# Shaping a nanobody against NusB

The nanobody covers a surface of helices and adjoining loops on NusB, a transcription antitermination protein from Actinomycetota. All structures and binding outcomes here are computational predictions, not assay results.

Target sequence: MHRAGLIPAGGAAASVTSVPGFGTRREAREDALAVLYEAEIAGGSSQEALGRRAVPPSDYAVEIALGVDADRERLDGLLRSHLVGWRLERLAVVDRALARMAAWELAHRDDVPTGVVLSEAVALATQYCGGDSPRFLNGVLRAVADEVRGIT

Starting nanobody: QVQLVESGGGLVQPGGSLRLSCAASGFTFNDYLMYWVRQPPGKGLEWVSGISKKGDLTIYADSVEGRFTIIRDNDKKMVYLQMTSLKTEDTAVYYCAKGRGSRSGGELEYEGQGTQVTVSS

In silico complex, binder last:
């Protein structure tokens, strides 16, 4: 998914999409998921996937995509420790990308409530993943959240 | 009153190098991703590069990857673009742009007059 292009700021205020409190982090997460998915399918990095785009996605999407790549080993370790009976490499590409993105938010964005990260991950899994993925990912990501943010 | 002041442009031969500078004021610089965008003659704006808040993560458009380097100095509130191996198609007015923080609407804003880079034999 891709968002609107560059707007010159020379004489005009930002577009309606720049109003504080508008625009959605869900849209940014969708864009980041697309970047992470594309990077994995192409066998490359999020930096490379972002570089091919005519217009960069929102700042939050860029931050997620680059942050996941920068912390990949730790995020995968967290996920593997909670994937009971499953190997991370055996998840569908979109499921794995979504799990990494949510784990990144849990580990790096303490300003985003745990419930929001989990509910957004379930919403995206419902939209883009098959079968029991939303329930499965919710279970894994709740366990990751408990580990990185504490149980309560 | 965001202000972004670009400098360092000029006329250079193909294969040459330039370093652009952007002085930022009027906002909390460290809270924003920063970008370079450019407008080639007779064309619309295109993005060039972006850099994370801390300066540790960078992105580049395919057309400049491997030739340009974006750097920021948060103490001085400066963004730089080191350009090497310049090509005629790099000819453009270059602007730095402030990111939009955590908003998902991904449109970039630039406030300055830009700096002209002309690559010509």
């Amino acid at each position: 998914m891709h968002r609107a292009g560059l707007i010159p700021a020379g004489g005009a205020a930002a577009s309606v999409t720049s109003v504080p409190g508008f625009g959605t982090r869900r849209e940014a997460r969708e864009d980041a998921l697309a970047v992470l998915y594309e990077a994995e399918i192409a066998g490359g990095s999020s930096q490379e996937a972002l570089g091919r785009r005519a217009v960069p996605p929102s700042d939050y999407a860029v931050e997620i995509a680059l942050g996941v790549d920068a912390d990949r080993e730790r995020l995968d370790g967290l996920l593997r420790s909670h994937l009971v009976g499953w190997r991370l490499e055996r998840l569908a590409v979109v499921d794995r990308a979504l799990a990494r993105m949510a784990a990144w938010e849990l580990a790096h964005r303490d300003d985003v409530p745990t419930g929001v990260v989990l509910s957004e991950a379930v919403a995206l899994a419902t939209q883009y993943c098959g079968g029991d993925s939303p329930r499965f990912l919710n279970g894994v990501l709740r366990a990751v959240a408990d580990e990185v943010r504490g149980i309560t | 009153q965001v202000q972004l002041v670009e400098s360092g442009g000029g006329l250079v031969q193909p294969g040459g190098s330039l370093r652009l500078s952007c002085a930022a004021s009027g906002f909390t610089f460290n809270d924003y991703l920063m970008y370079w965008v450019r407008q080639p003659p007779g064309k619309g704006l295109e993005w060039v590069s972006g850099i994370s808040k801390k300066g540790d993560l960078t992105i580049y458009a395919d057309s400049v990857e491997g030739r340009f380097t974006i750097i920021r100095d948060n103490d001085k509130k400066m963004v730089y673009l080191q350009m090497t191996s310049l090509k005629t198609e790099d000819t453009a007015v270059y602007y730095c742009a402030k990111g939009r923080g955590s908003r998902s609407g991904g449109e970039l804003e630039y406030e300055g007059q830009g700096t002209q880079v002309t690559v010509s034999s």

Numbering is sequential along each chain rather than by an antibody scheme. Residues belong to the binder unless marked as the target's. Each candidate is compared with the template, the best design so far, and its mutations carry forward only if it becomes the new template.

## L57T/I59N

L57 rests on target L66 and A70, and I59 on target Q47, L50, V62 and L66. When L57T/I59N is applied, contact with the target should weaken sharply. No reliable pose emerges, probably because smaller, polar side chains cover this largely hydrophobic patch poorly.

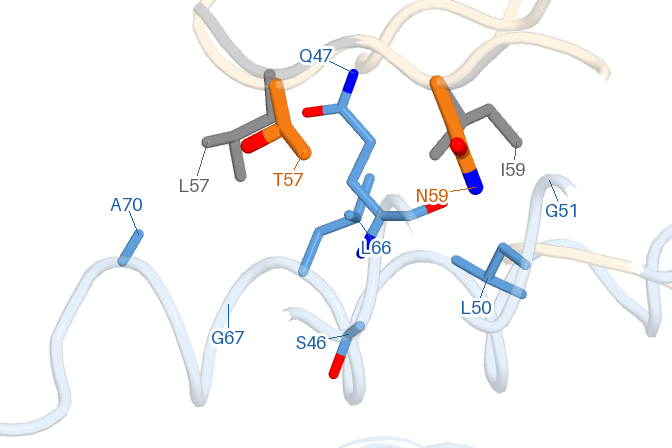
L57T/I59N on the template's pose near target L50, L66 and A70, with old side chains gray, new ones orange and target residues blue. The close-ups each come from a single predicted structure, whose polar contacts are dashed; the text goes by what most predictions agree on, which may be fewer bonds.

## L33N/E109D

L33 lies against target D59 and V62, while E109 grazes target I7, A9, A13 and A14. With L33N/E109D in place, predicted binding falls. The binder's placement is uncertain, but losing leucine's nonpolar contact is a plausible cause.

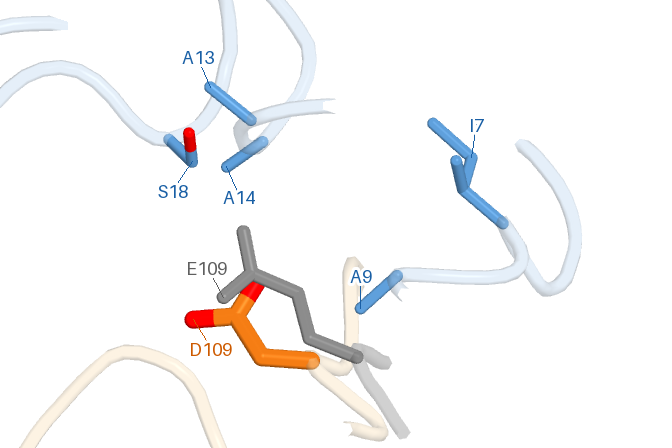
E109D on the template's pose, near target I7, A9, A13 and A14.

## L33I/E107G

L33 meets target D59 and V62, and E107 leans on target I7. If I had to sum up the prediction for L33I/E107G in a word, it'd be worse. No dependable pose results. Isoleucine branches closer to the backbone and may fit less well, though the glycine could also contribute.

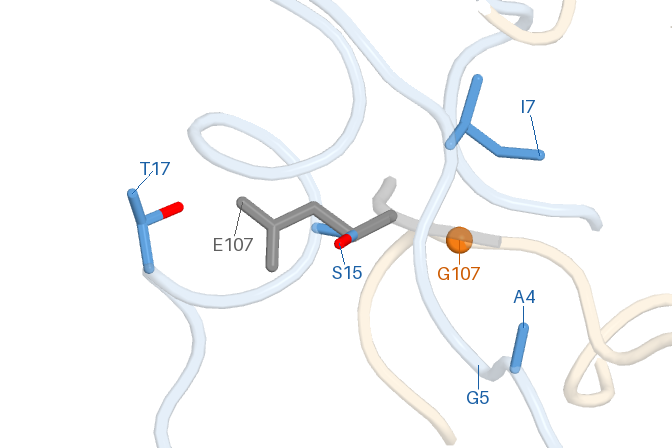
E107G with target A4, G5 and I7.

## R103L/L108S

R103 contacts target F22. L108 sits against target L6 and shares a backbone hydrogen bond with target I7. In silico, the R103L/L108S candidate's affinity declines steeply relative to the template. The new contacts are unresolved; losing arginine's charge or the nonpolar bulk at 108 could be responsible.

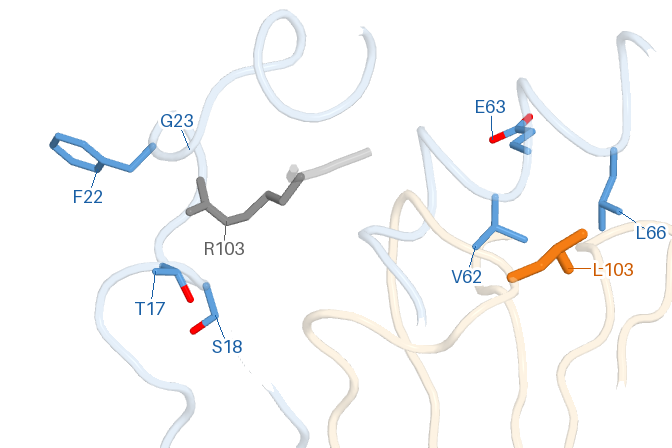
R103L on the template's pose, near target F22 and R25.

## E107L/E109S

E107 lies on target I7, and E109 brushes the same stretch. When E107L/E109S is applied, contact with the target should weaken. Both mutations remove negative charge, but without a trustworthy pose the contacts offer no explanation.

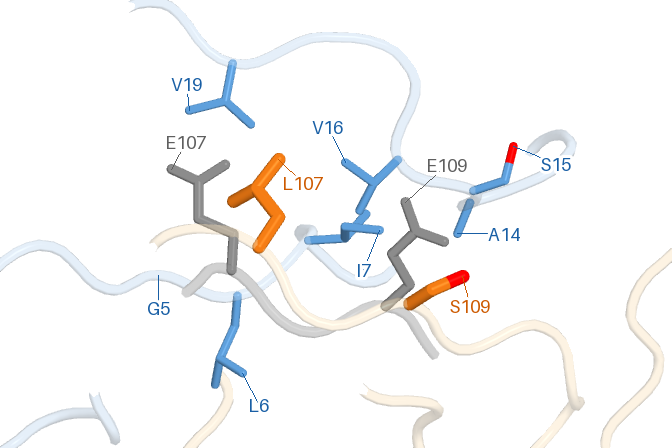
E107L/E109S with target L6, I7 and A14.

## Y35F/L108W

Y35 hydrogen-bonds to target D59, and L108 engages target L6 and I7. With Y35F/L108W in place, predicted binding falls a long way. No clear pose forms. Phenylalanine lacks the hydrogen-bonding hydroxyl and tryptophan may be too bulky, but their effects cannot be separated.

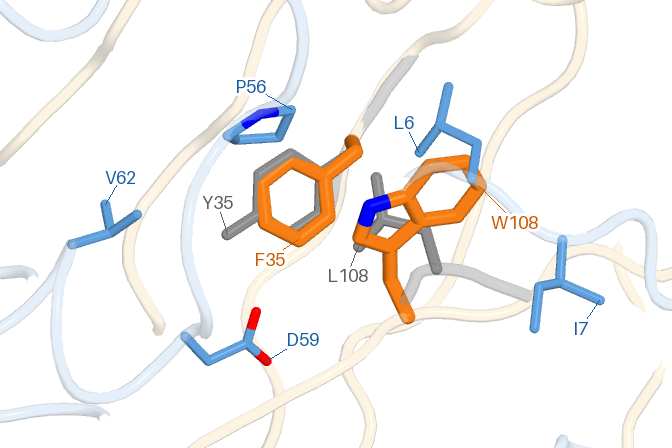
Y35F/L108W on the template's pose, near target L6, I7, P56 and D59.

## Y35G/R103T/Y110Q

Y35 bonds to target D59, R103 touches target F22, and Y110 rests on target P8. In short, the prediction for Y35G/R103T/Y110Q is much worse. The binder cannot be placed reliably, perhaps because shrinking these large side chains strips away too much contact surface.

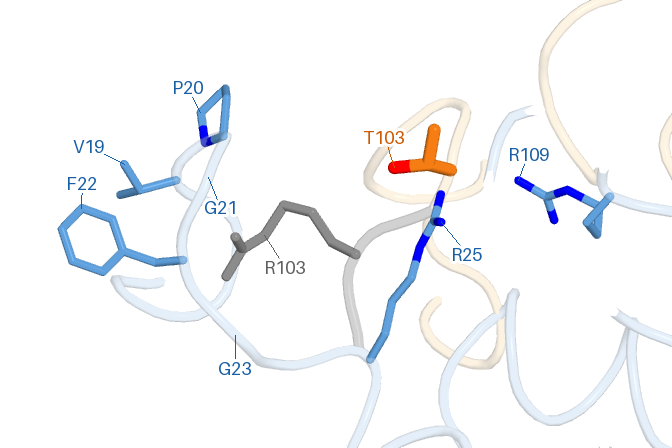
R103T on the template's pose, near target G21, F22 and G23.

## G101K/E107G

G101 only skims target D59 and Y60, while E107 contacts target I7. In silico, the G101K/E107G candidate's affinity improves, and it becomes the template.

K101 forms a salt bridge with target D59, and G107 has no lasting partner. The pose shifts: Y35 trades its bond to target D59 for contact with target P56, the L33 backbone bonds to target D59, and R100 bonds to the backbone of target P56. The new charge pairing plausibly helps, though neither mutation is tested alone.

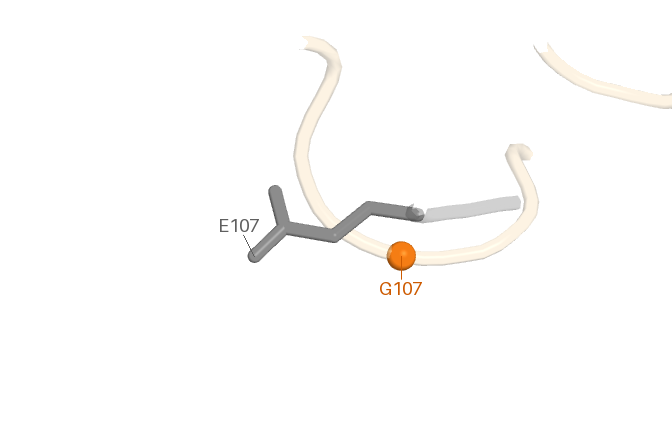
E107G, with the old binder laid onto the new pose and no target residue close enough to draw.

## L33R/L57T

L33 nestles among target D59, V62 and E63, and L57 touches target L66. When L33R/L57T is applied, contact with the target should weaken greatly. The pose is unresolved. Despite the acids nearby, arginine may be too long for this spot, and threonine offers less hydrophobic surface than leucine.

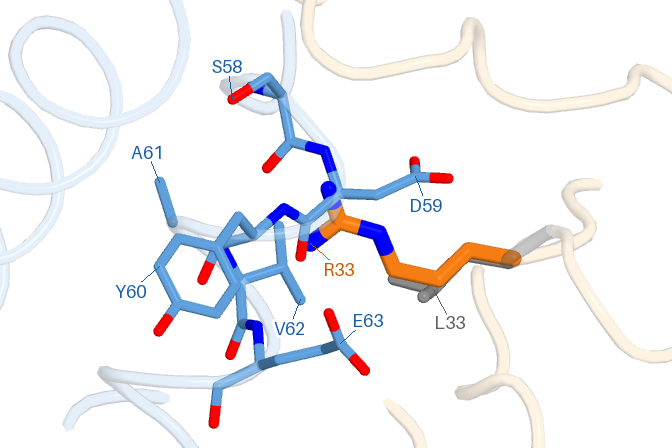
L33R on the template's pose, near target D59, V62 and E63.

## S52V/G105E

Neither S52 nor G105 touches the target consistently. With S52V/G105E in place, predicted binding rises, making this the template. V52 lightly brushes target E63 and L66, while E105 finds no stable partner. Valine may extend the hydrophobic face, but such faint contacts do not really explain the gain.

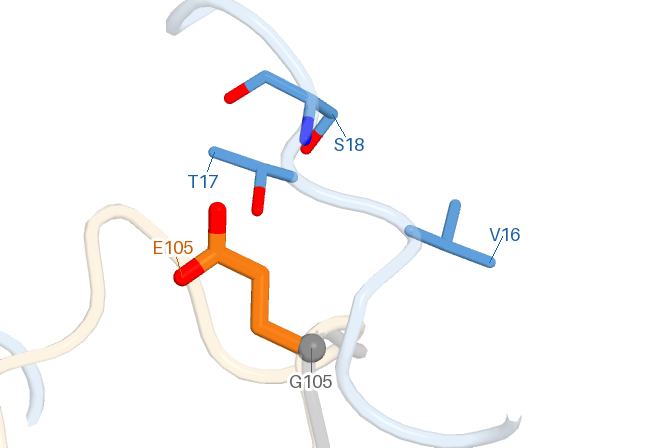
G105E near target V16, T17 and S18, with the old binder laid onto the new pose.

## R100L/E109D

The R100 side chain bonds to the backbone of target P56; the residue also touches target S58 and bonds through its own backbone to target D59. E109 now lacks a steady contact. Summed up briefly, R100L/E109D is predicted to be far worse.

L100 keeps only the backbone bonds. The pose shifts, costing L33 its bond to target D59, K53 its contact with target E63, and I59 its contact with target Q47. A likely factor is that leucine's side chain cannot donate hydrogen bonds.

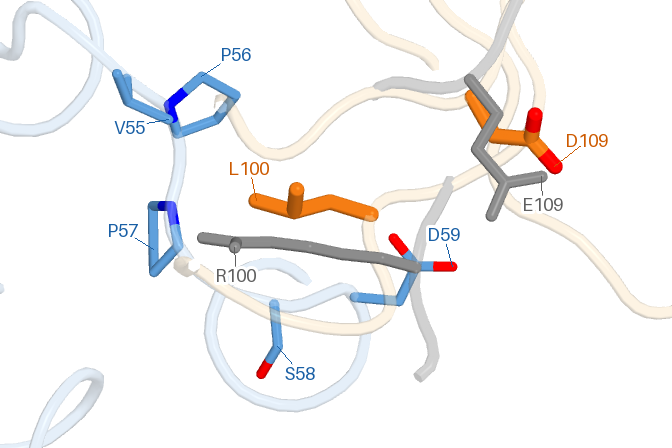
R100L/E109D near target P56, S58 and D59, with the old binder laid onto the new pose.

## T58R/G107D/E109S

The T58 backbone bonds to target Q47, whereas G107 and E109 have no regular partners. In silico, the T58R/G107D/E109S candidate's affinity improves over the template, which it replaces.

R58 grazes target Q47 and L66, D107 grazes target V55, and S109 stays unengaged. In the shifted pose, R100 leaves target S58 and gains a bond to the backbone of target P57. The benefit may therefore be indirect, and no single mutation can claim it.

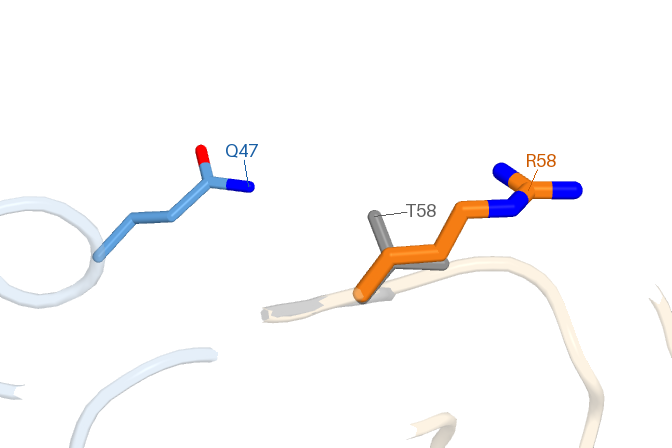
T58R with target Q47.

## L57F/K101L

L57 covers target L66 and A70, while K101 by now only skims target T24, S58 and D59. When L57F/K101L is applied, contact with the target should weaken substantially. The binder moves, F57 holds only target A70, and L101 brushes target S18, T24 and S58. The ring may fit poorly, and losing positive charge near target D59 may add to the cost.

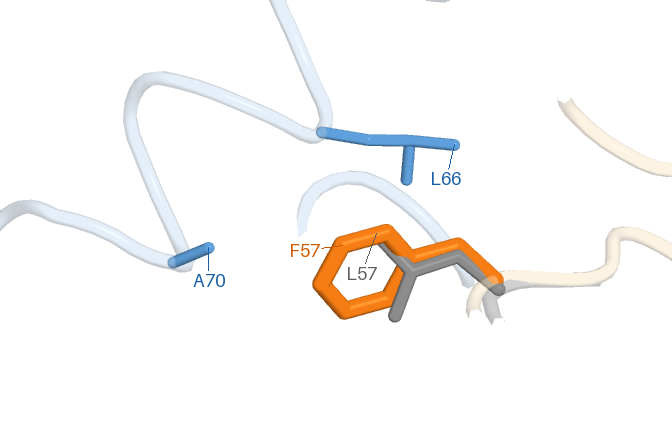
L57F near target L66 and A70, with the old binder laid onto the new pose.

## L33F/R58T

L33 contacts target D59, V62 and E63, and R58 lightly touches target Q47 and L66. With L33F/R58T in place, predicted binding falls sharply. Both residues keep their neighbors, but F33 lacks the backbone bond to target D59. Y35 regains its bond to that aspartate, while K53 loses a salt bridge with target E63. The larger ring probably disturbs this polar network.

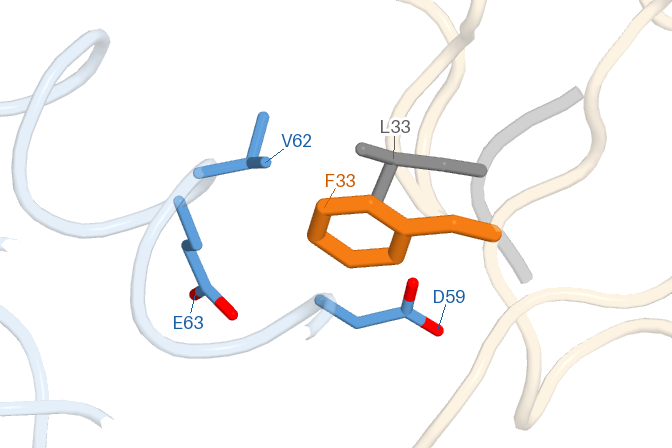
L33F with target D59, V62 and E63.

## L57F/R58K/G99T

L57 sits on target L66 and A70, R58 skims target Q47 and L66, and G99 just reaches target D59. The computed verdict on L57F/R58K/G99T is much worse. No credible pose appears. Phenylalanine again accompanies a loss, and threonine may crowd the loop carrying R100.

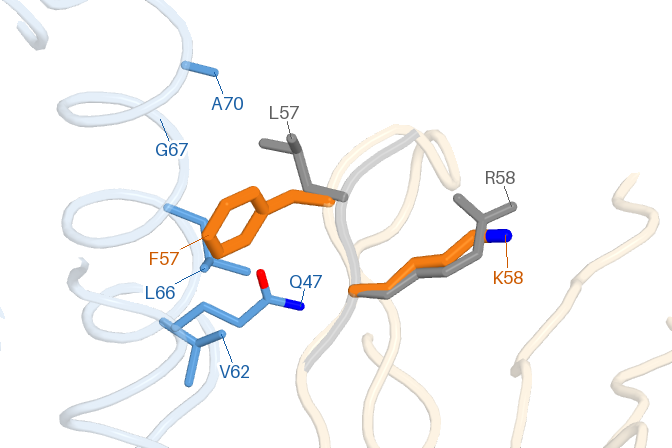
L57F/R58K on the template's pose, near target Q47, L66 and A70.

## L33N/R58T/D107G

L33 lies against target D59, V62 and E63; R58 grazes target Q47 and L66, and D107 target V55. In silico, the L33N/R58T/D107G candidate's affinity declines relative to the template.

N33 adds a hydrogen bond to target D59 but leaves target V62 and E63, while T58 and G107 remain peripheral. The shifted pose brings L45 and Y110 onto target R3, yet breaks the K53 salt bridge, L57's contact with target A70 and D62's backbone bond to target G51. The new contacts apparently cannot repay these losses.

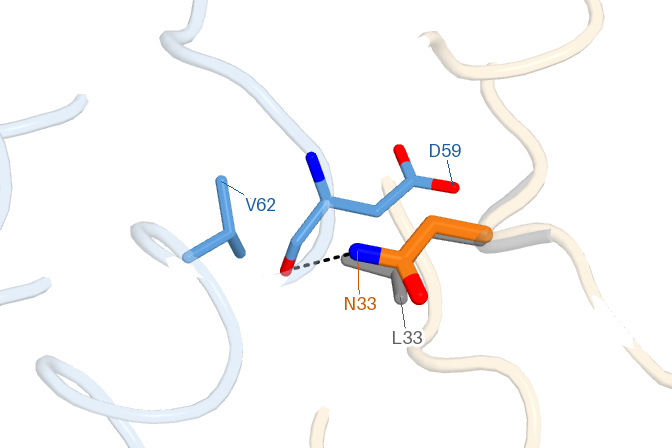
L33N near target D59 and V62, with the old binder laid onto the new pose.

## R58L/R100I

R58 brushes target Q47 and L66, and R100 hydrogen-bonds to target P56, P57 and D59. When R58L/R100I is applied, contact with the target should weaken. The L58 backbone bonds to target Q47. I100 touches target S58 and keeps the backbone bonds to target D59, but those to the prolines vanish, which likely explains the decline.

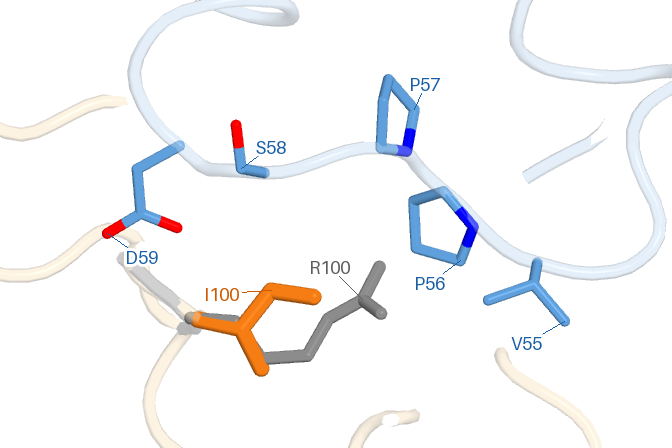
R100I with target P56, P57, S58 and D59.

## L57N/R58K/I59L

L57 covers target L66 and A70, R58 skims target Q47 and L66, and I59 rests on target L50, V62 and L66. With L57N/R58K/I59L in place, predicted binding falls. K58 and L59 keep the same partners, but N57 reaches only target L66. R100 also loses its bond to target P57, and L108 its contact with target P56. Thinner hydrophobic coverage is a reasonable explanation.

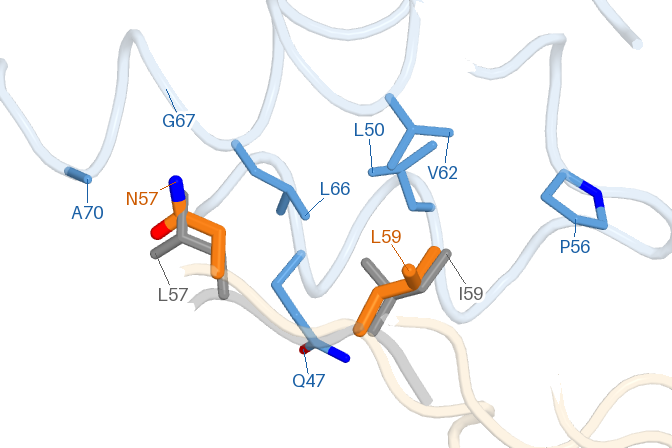
L57N/I59L with target L50, V62, L66 and A70.

## S52V/T58R/G101K/G105E/E107D/E109S

The best design overall is the T58R/G107D/E109S candidate, which inherits G101K and S52V/G105E. It is predicted to bind far better than the start, with a confidently modelled interface.

Final nanobody: QVQLVESGGGLVQPGGSLRLSCAASGFTFNDYLMYWVRQPPGKGLEWVSGIVKKGDLRIYADSVEGRFTIIRDNDKKMVYLQMTSLKTEDTAVYYCAKGRKSRSEGDLSYEGQGTQVTVSS

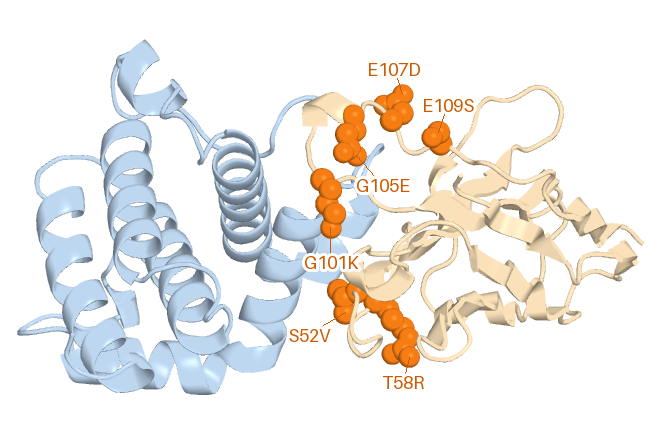
The final complex, with the target pale blue, the binder pale orange and side chains that differ from the start as orange spheres.

## What NusB wants from a binder

The predictions favor aliphatic side chains over the target's hydrophobic helical patch: L57 on target L66 and A70, and I59 on target L50, V62 and L66. They also favor leucine at 33, lying against target V62 and E63 with its backbone bonded to target D59. W47 covers target L50, G51 and P56, with Y35 and L108 joining it at the proline.

Around this core, the modelled interface uses polar contacts. Arginine suits position 100 because it can donate hydrogen bonds to the backbone carbonyls of target P56 and P57. Basic residues meet the target's acids, K53 pairing with target E63 and R103 with target D31, although R103 also sits near the like charge of target R3. The D62 backbone bonds to target G51.

Predicted gains come from combinations at 52, 58, 101, 105, 107 and 109, which end up with little direct contact. Because mutations always arrive together, each position's preference remains an inference. The predictions favor varying these peripheral sites while avoiding polar or aromatic replacements at 33 and 57, aliphatic ones at 100, and changes to Y35, I59, R103 or L108.